# A nanobody against the protein component of ribonuclease P

The surface this nanobody covers on the ribonuclease P protein component from Marispirochaeta takes in a short helix, the neighbouring strands and an arginine-rich loop. The binder's CDR1 and CDR2 meet the helix, its framework lies alongside, and CDR3 reaches across to the strands and loop. Every structure and every effect on binding described here is computed, not measured.

Target: MRKSPTSLSRDERLRRRGDITSLFAAGKSVSGGALRLVYRSNGSDTSRLLVTLRRKFGTAVERNRARRLVKEAYRIQKSNIRSGYDIGFVVYQKSMSYTETAEAMLSLLKRAGLYEN

Starting nanobody: QVQLQESGGGLVQPGGSLTLSCAASGYTFSSYDNGWFRQAPGKENEGVAAILSDGSKTTYADSVKGRFTISRDNAKDTVYLRMNSLKPEDTAIYYCASLDIRDGDLIITEYWGQGTQVTVSS

Folding the sequences together gives this model.
Amino acid sequence: MRKSPTSLSRDERLRRRGDITSLFAAGKSVSGGALRLVYRSNGSDTSRLLVTLRRKFGTAVERNRARRLVKEAYRIQKSNIRSGYDIGFVVYQKSMSYTETAEAMLSLLKRAGLYEN
Amino acid sequence: QVQLQESGGGLVQPGGSLTLSCAASGYTFSSYDNGWFRQAPGKENEGVAAILSDGSKTTYADSVKGRFTISRDNAKDTVYLRMNSLKPEDTAIYYCASLDIRDGDLIITEYWGQGTQVTVSS
């Protein structure tokens, strides 16, 4: 059994503080209530993902689950998402199912013009 | 109690200039990155400019590059947005925000001001 072609590598993770600040403070934003998408062109062929949460989101277990769900939904859809963007999701709603997370993400990606068929 | 207070907004003709100020209190301002954001009626909130806590890096939205300049004065706990060559599409409520980006799985703490109106109209 081989890994999915949608696996996230280290290069696909947005990690540097300056890059994160630039994304949030100079990027475009769309919100759906449960999830907020911020995005900014990064000038490369590779998109980078950040998943974060609102202040006082919940317990460590709840935070880890929320991040895992969003990362997994992104990973599965990755081949349909435009490359060359820094992309951030802020999770607001606790206790979403995978399906709810994936639907919220898809809606935001379409509104942002980042989703390709 | 964290407070961010914007000032300097107003009505200006196209091609004009304004400088916005944001005074911070109730926290260690020099430890936070800062940004300016704007929201026009019926539109989503968008980032305009960012500056790191030590002032070492600035970033701008493409729509304002070359026209707007962000700066900060950590001795005065204040961040500024100098806006030149203003256009009608710059009309919005402008918000100052402070960002605390934590290590690891990155919880972003955001503090926001109440906003100041900028109107660019002939």
């Amino acid at each position: 059994m081989r890994k999915s072609p949608t696996s996230l590598s280290r290069d696909e993770r947005l990690r540097r503080r300056g890059d994160i600040t630039s994304l949030f403070a100079a990027g475009k934003s769309v919100s759906g209530g449960a999830l907020r998408l911020v995005y900014r062109s990064n000038g490369s062929d590779t998109s980078r993902l950040l998943v974060t949460l609102r202040r006082k989101f919940g317990t460590a277990v709840e935070r880890n689950r929320a991040r895992r769900l969003v990362k997994e939904a992104y990973r599965i859809q990755k081949s349909n998402i435009r490359s060359g963007y820094d992309i951030g999701f802020v999770v607001y709603q606790k206790s979403m199912s995978y399906t709810e997370t994936a639907e919220a993400m898809l809606s935001l990606l379409k509104r942002a013009g980042l989703y390709e068929n | 109690q964290v407070q961010l207070q914007e000032s300097g907004g107003g009505l200006v003709q196209p091609g004009g200039s304004l400088t916005l100020s944001c005074a911070a209190s109730g926290y260690t301002f020099s430890s936070y990155d800062n940004g300016w954001f704007r929201q026009a009626p019926g539109k989503e909130n968008e980032g305009v400019a960012a500056i790191l806590s030590d002032g070492s890096k600035t970033t701008y939205a493409d729509s304002v590059k070359g026209r707007f300049t962000i700066s900060r004065d950590n001795a005065k706990d204040t961040v500024y947005l100098r806006m030149n060559s203003l256009k009608p599409e710059d009309t919005a409520i402008y918000y100052c925000a402070s960002l605390d980006i934590r290590d690891g799985d990155l919880i972003i703490t955001e503090y926001w001001g109440q906003g100041t109106q900028v109107t660019v109209s002939s």

Numbering runs sequentially along each chain, without an antibody scheme. Each variant is compared with the parent sequence, meaning the best design up to that point.

## CDR1 at the helix

What does D33N do? The binder's Asp33 forms a salt bridge with the target's Arg17 and nestles against Thr21, hydrogen-bonding to it.

Result: The substitution is predicted to be damaging. The variant finds no reliable binding position, so its contacts cannot explain why.

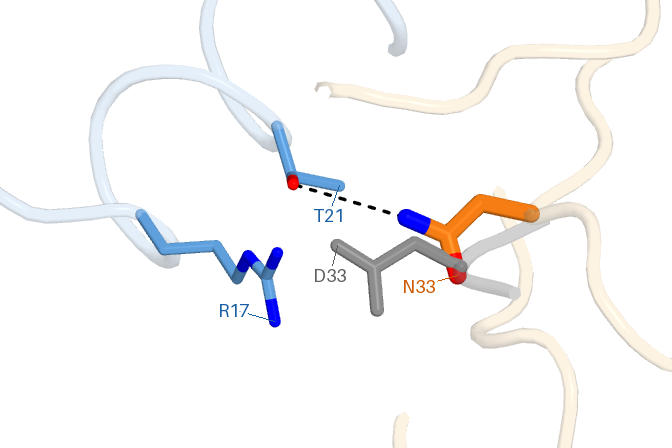
D33N beside the target's Arg17 and Thr21, with the old side chain gray, the new one orange and target residues blue. Each close-up shows one of several predicted models, with close polar atoms joined by dashes; the text counts only contacts that most of the models share.

## CDR3 along the strand

How does D105G fare? Asp105 holds the target's Arg67 through a salt bridge and a backbone hydrogen bond.

Result: The modelled interface improves, and this becomes the parent sequence. Gly105 hydrogen-bonds through its backbone to the target's Thr52, while the binder's Leu106 shifts from the target's Leu50 to Arg67. Glycine's flexibility may let the loop settle against the strand.

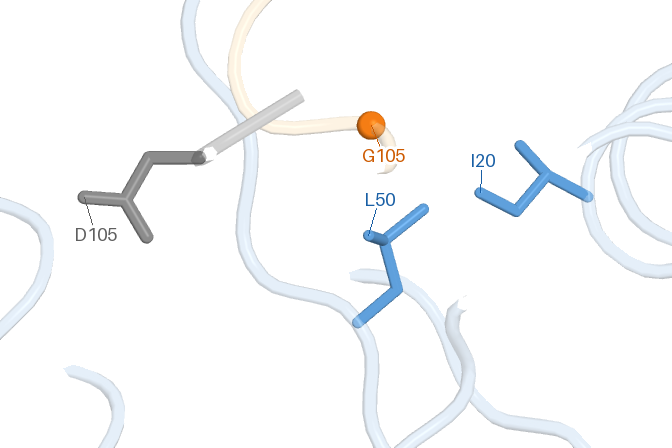
D105G near the target's Ile20 and Leu50, with the old binder laid onto the new pose.

What about I107S, where isoleucine only grazes the target's Thr52?

Result: This variant is superior by the score and is carried forward. Ser107 makes a backbone hydrogen bond to Thr52, perhaps because a smaller residue lets the chain approach.

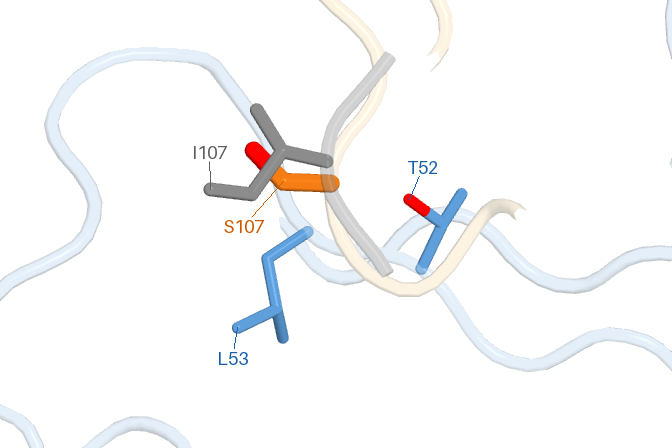
I107S with the target's Thr52 and Leu53.

What follows from L106P? Leu106 rests against the target's Arg67, and its backbone hydrogen-bonds to that residue and Thr52.

Result: Proline is expected to hurt badly, and no dependable pose emerges. Its rigid ring and missing amide hydrogen probably disrupt the backbone pairing.

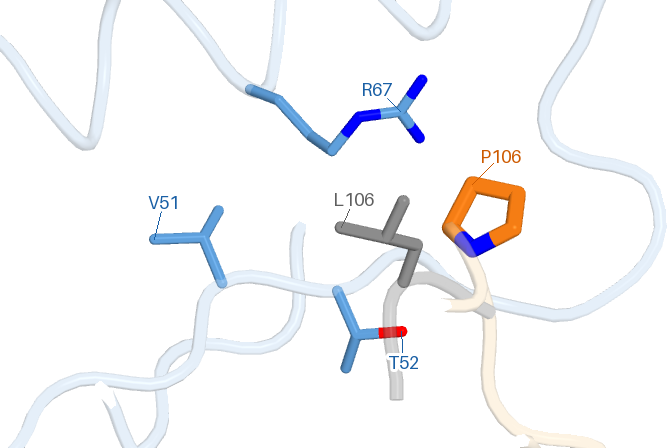
L106P with the target's Val51, Thr52 and Arg67.

## Around the target's helix

How does S53K change things in CDR2, where serine hydrogen-bonds to the target's Arg17?

Result: The modelled interface deteriorates sharply. Lys53 lies against Arg17, positive beside positive, and the binder's Ser31 loses its hydrogen bond to that arginine. Repulsion is the likely cause.

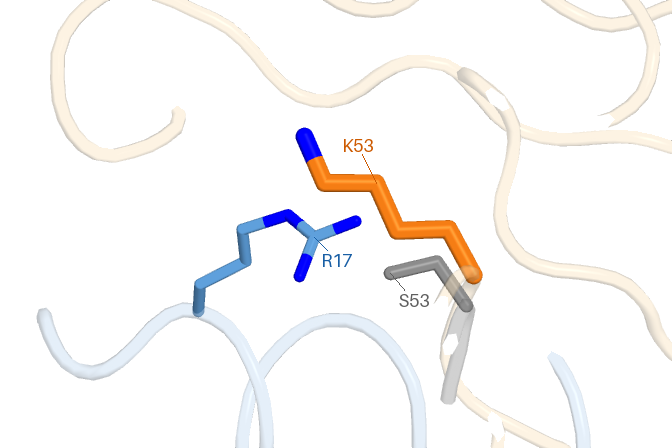
S53K beside the target's Arg17.

What is the effect of A50S? The binder's Ala50 sits against the target's Thr21 and Ala25.

Result: The variant is inferior by the score. Ser50 keeps only the Ala25 contact, suggesting that a hydroxyl suits this snug spot less well than a plain methyl.

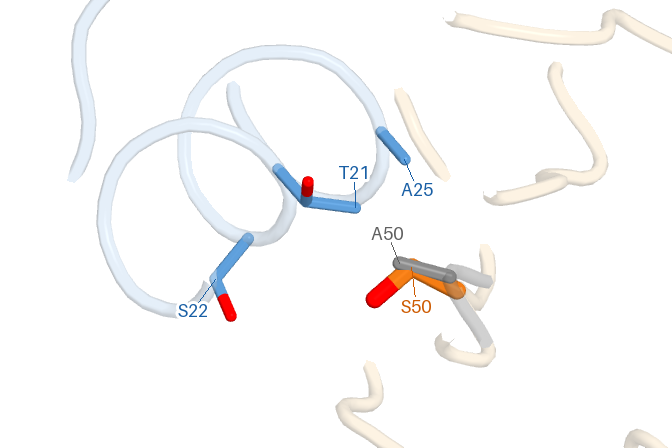
A50S with the target's Thr21, Ser22 and Ala25.

And I101E, at a CDR3 residue that leans on the target's Ile20 and Thr21?

Result: It is predicted to be highly damaging, leaving no trustworthy pose. Even on an arginine-rich target, a charge is probably costly to bury against a nonpolar patch.

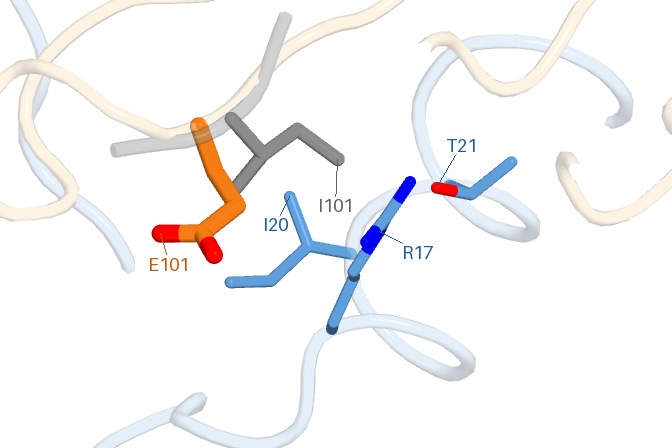
I101E near the target's Arg17, Ile20 and Thr21, with the variant laid onto the earlier design's pose.

What happens with D33E, which lengthens the acid that grips the target's Arg17 and Thr21?

Result: The modelled interface deteriorates greatly. Glu33 keeps the salt bridge but loses the hydrogen bond to Thr21, and the binder's Ser31, Ala49 and Ala50 lose contacts with the helix. Charge alone seems insufficient here.

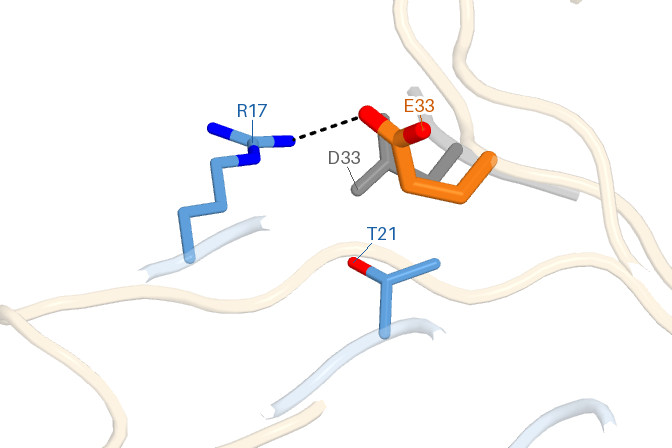
D33E with the target's Arg17 and Thr21.

What if D33G removes that side chain, along with its bonds to the target's Arg17 and Thr21?

Result: The variant is far inferior by the score. Gly33 scarcely reaches Thr21, and apparently nothing gained nearby replaces the missing bonds.

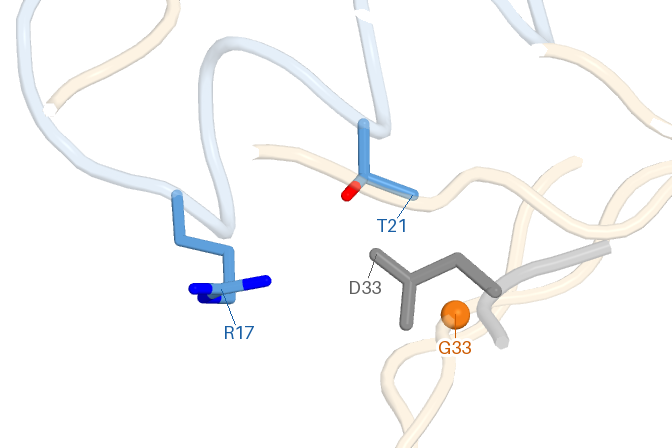
D33G with the target's Arg17 and Thr21.

## The CDR3 backbone and the CDR2 edge

Where does L106M lead, given leucine's contact with the target's Arg67 and its backbone bonds there and at Thr52?

Result: Methionine is predicted to be tolerated, with no clear gain, so leucine stays. Met106 still touches Arg67 and bonds to Thr52, though the backbone bond to Arg67 goes. Another flexible nonpolar residue seems adequate.

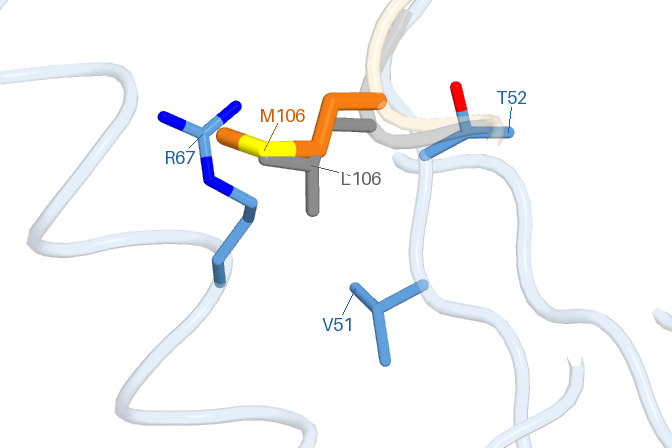
L106M with the target's Val51, Thr52 and Arg67.

How does K57R perform, where the CDR2 lysine forms a salt bridge with the target's Asp19?

Result: Arginine is predicted to be advantageous and joins the parent sequence. It keeps the bridge and adds contact with the target's Gly18. That extra surface may outweigh its closeness to the like-charged Arg16 of the target.

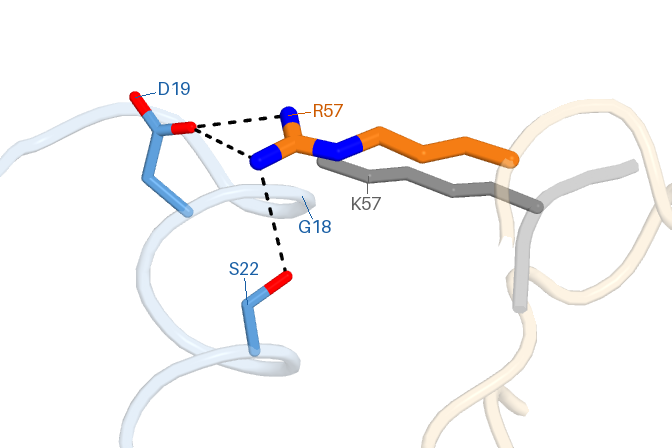
K57R with the target's Gly18, Asp19 and Ser22.

What does S107G bring? In the current parent, Ser107 only brushes the target's Thr52.

Result: The two are level by the score, and serine is retained. Gly107 makes a backbone hydrogen bond to Thr52, suggesting that either small residue will serve.

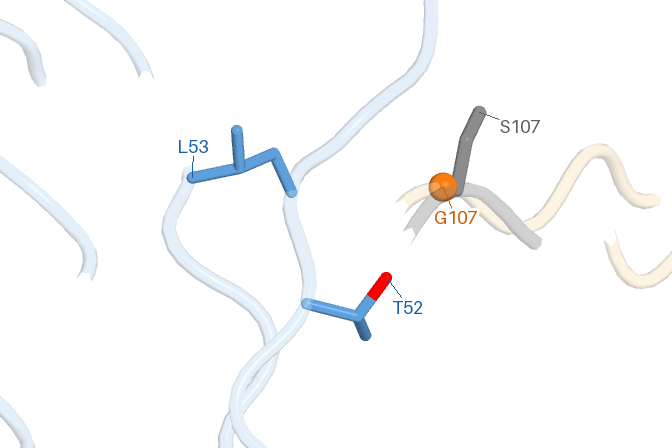
S107G with the target's Thr52 and Leu53.

## The helix face from CDR1 and CDR2

What comes of D33W, which puts a large ring in place of the acid bonded to the target's Arg17 and Thr21?

Result: Tryptophan is predicted to be tolerated, scoring about the same, and aspartate remains. Trp33 covers the target's Thr21 and Phe24, while the binder's Phe37 loses its helix contacts. The new packing may offset the lost polar bonds.

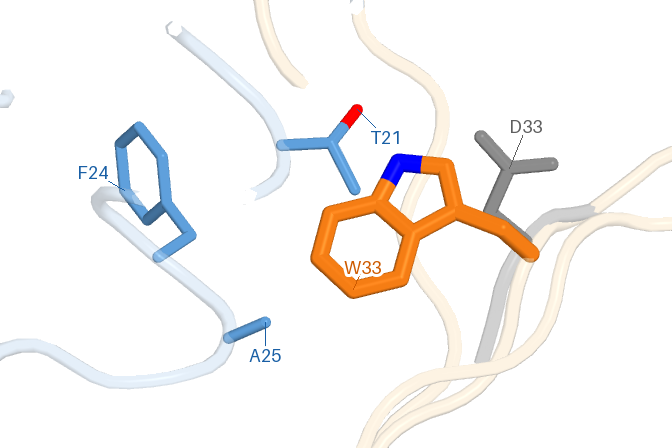
D33W with the target's Thr21, Phe24 and Ala25, and the old binder laid onto the new pose.

How does R57Y turn out? Arg57 pairs with the target's Asp19 and lies against Gly18, near Arg16.

Result: Tyrosine is expected to hurt considerably. It makes only glancing contact with the target's Gly18 and Ser22. Unlike lysine and arginine, it cannot form the salt bridge, which probably accounts for the drop.

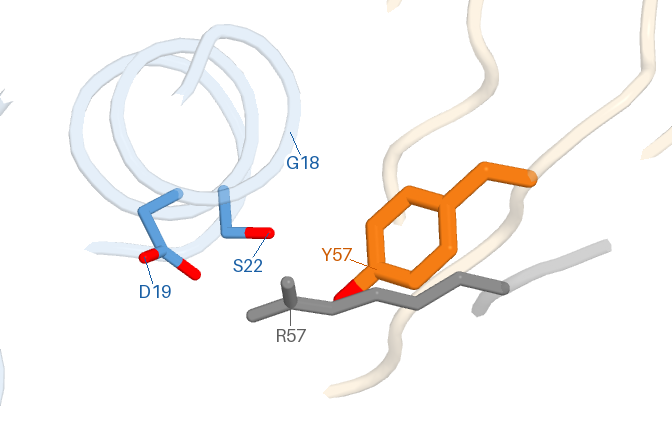
R57Y with the target's Gly18, Asp19 and Ser22.

What about L52S, at the CDR2 leucine covering the target's Gly18 and Thr21?

Result: The modelled interface deteriorates markedly. Ser52 has no lasting contact with the target, and the binder's Ser31, Ala49 and Ala50 lose helix contacts too. Leucine's bulk likely helps seat this whole face.

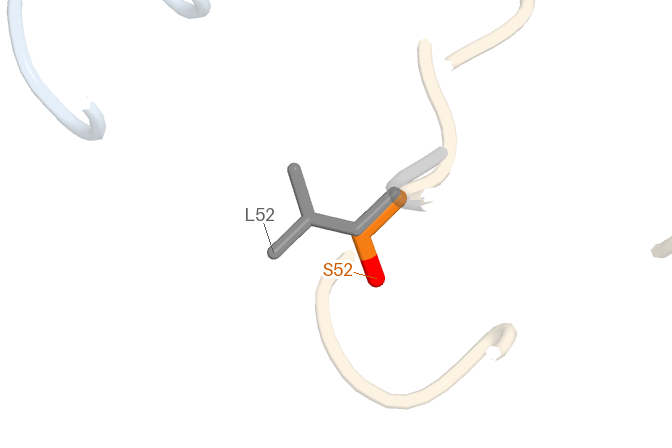
L52S, with the old binder laid onto the new pose and no target residue close enough to draw.

## The arginine-rich loop and the helix

What does T109D do in CDR3, where threonine rests against the target's Arg55?

Result: It is predicted to be strongly advantageous and enters the parent sequence. Asp109 forms a salt bridge with Arg55, hydrogen-bonds to its backbone and also touches the target's Arg54. The binder's Leu106 gains backbone bonds to the target's Leu53 and Arg63. An acid plausibly complements this positive loop and steadies CDR3.

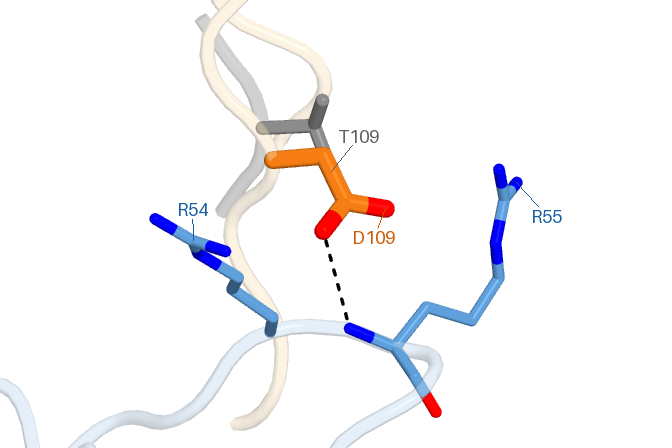
T109D with the target's Arg54 and Arg55.

How does D33F compare with the aspartate and its bonds to the target's Arg17 and Thr21?

Result: The variant is much inferior by the score and is set aside. Phe33 touches Thr21 but lacks both aspartate's polar bonds and tryptophan's contact with the target's Phe24, so it may get the benefit of neither.

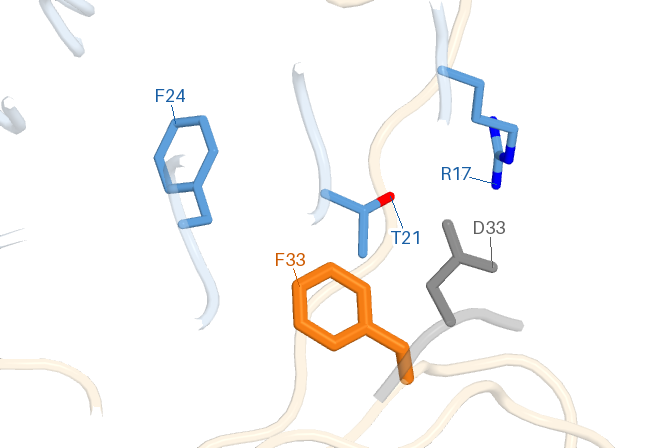
D33F with the target's Arg17, Thr21 and Phe24.

## What this target wants

The best design carries K57R+D105G+I107S+T109D. It is far superior to the start by the score, and its interface is predicted with confidence.

Final nanobody: QVQLQESGGGLVQPGGSLTLSCAASGYTFSSYDNGWFRQAPGKENEGVAAILSDGSRTTYADSVKGRFTISRDNAKDTVYLRMNSLKPEDTAIYYCASLDIRDGGLSIDEYWGQGTQVTVSS

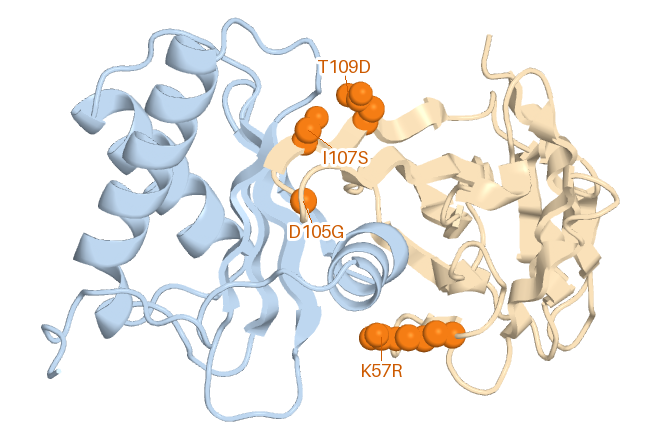
The final complex, with the target pale blue, the binder pale orange and side chains that differ from the start as orange spheres.

At the target's helix, the predictions favor nonpolar binder residues around Thr21: Ala50, Leu52 and Ile101. They favor a positive residue at binder position 57, preferably arginine, facing the target's Asp19. Binder position 33 suits aspartate, bonded to the target's Arg17 and Thr21, and among the replacements tried only tryptophan matches it.

Along the strand bearing the target's Thr52, they favor a CDR3 whose backbone can hydrogen-bond, with glycine at 105, leucine or methionine at 106 and a small residue at 107. Aspartate at 109, facing the target's Arg55, gives the largest predicted gain.

The changes predicted to hurt include proline at binder position 106, lysine at 53, tyrosine at 57 and polar replacements at 50, 52 or 101. On this arginine-rich surface, placement appears to matter more than net charge: the modelled interface improves when the acid at 105 is removed and again when one is added at 109.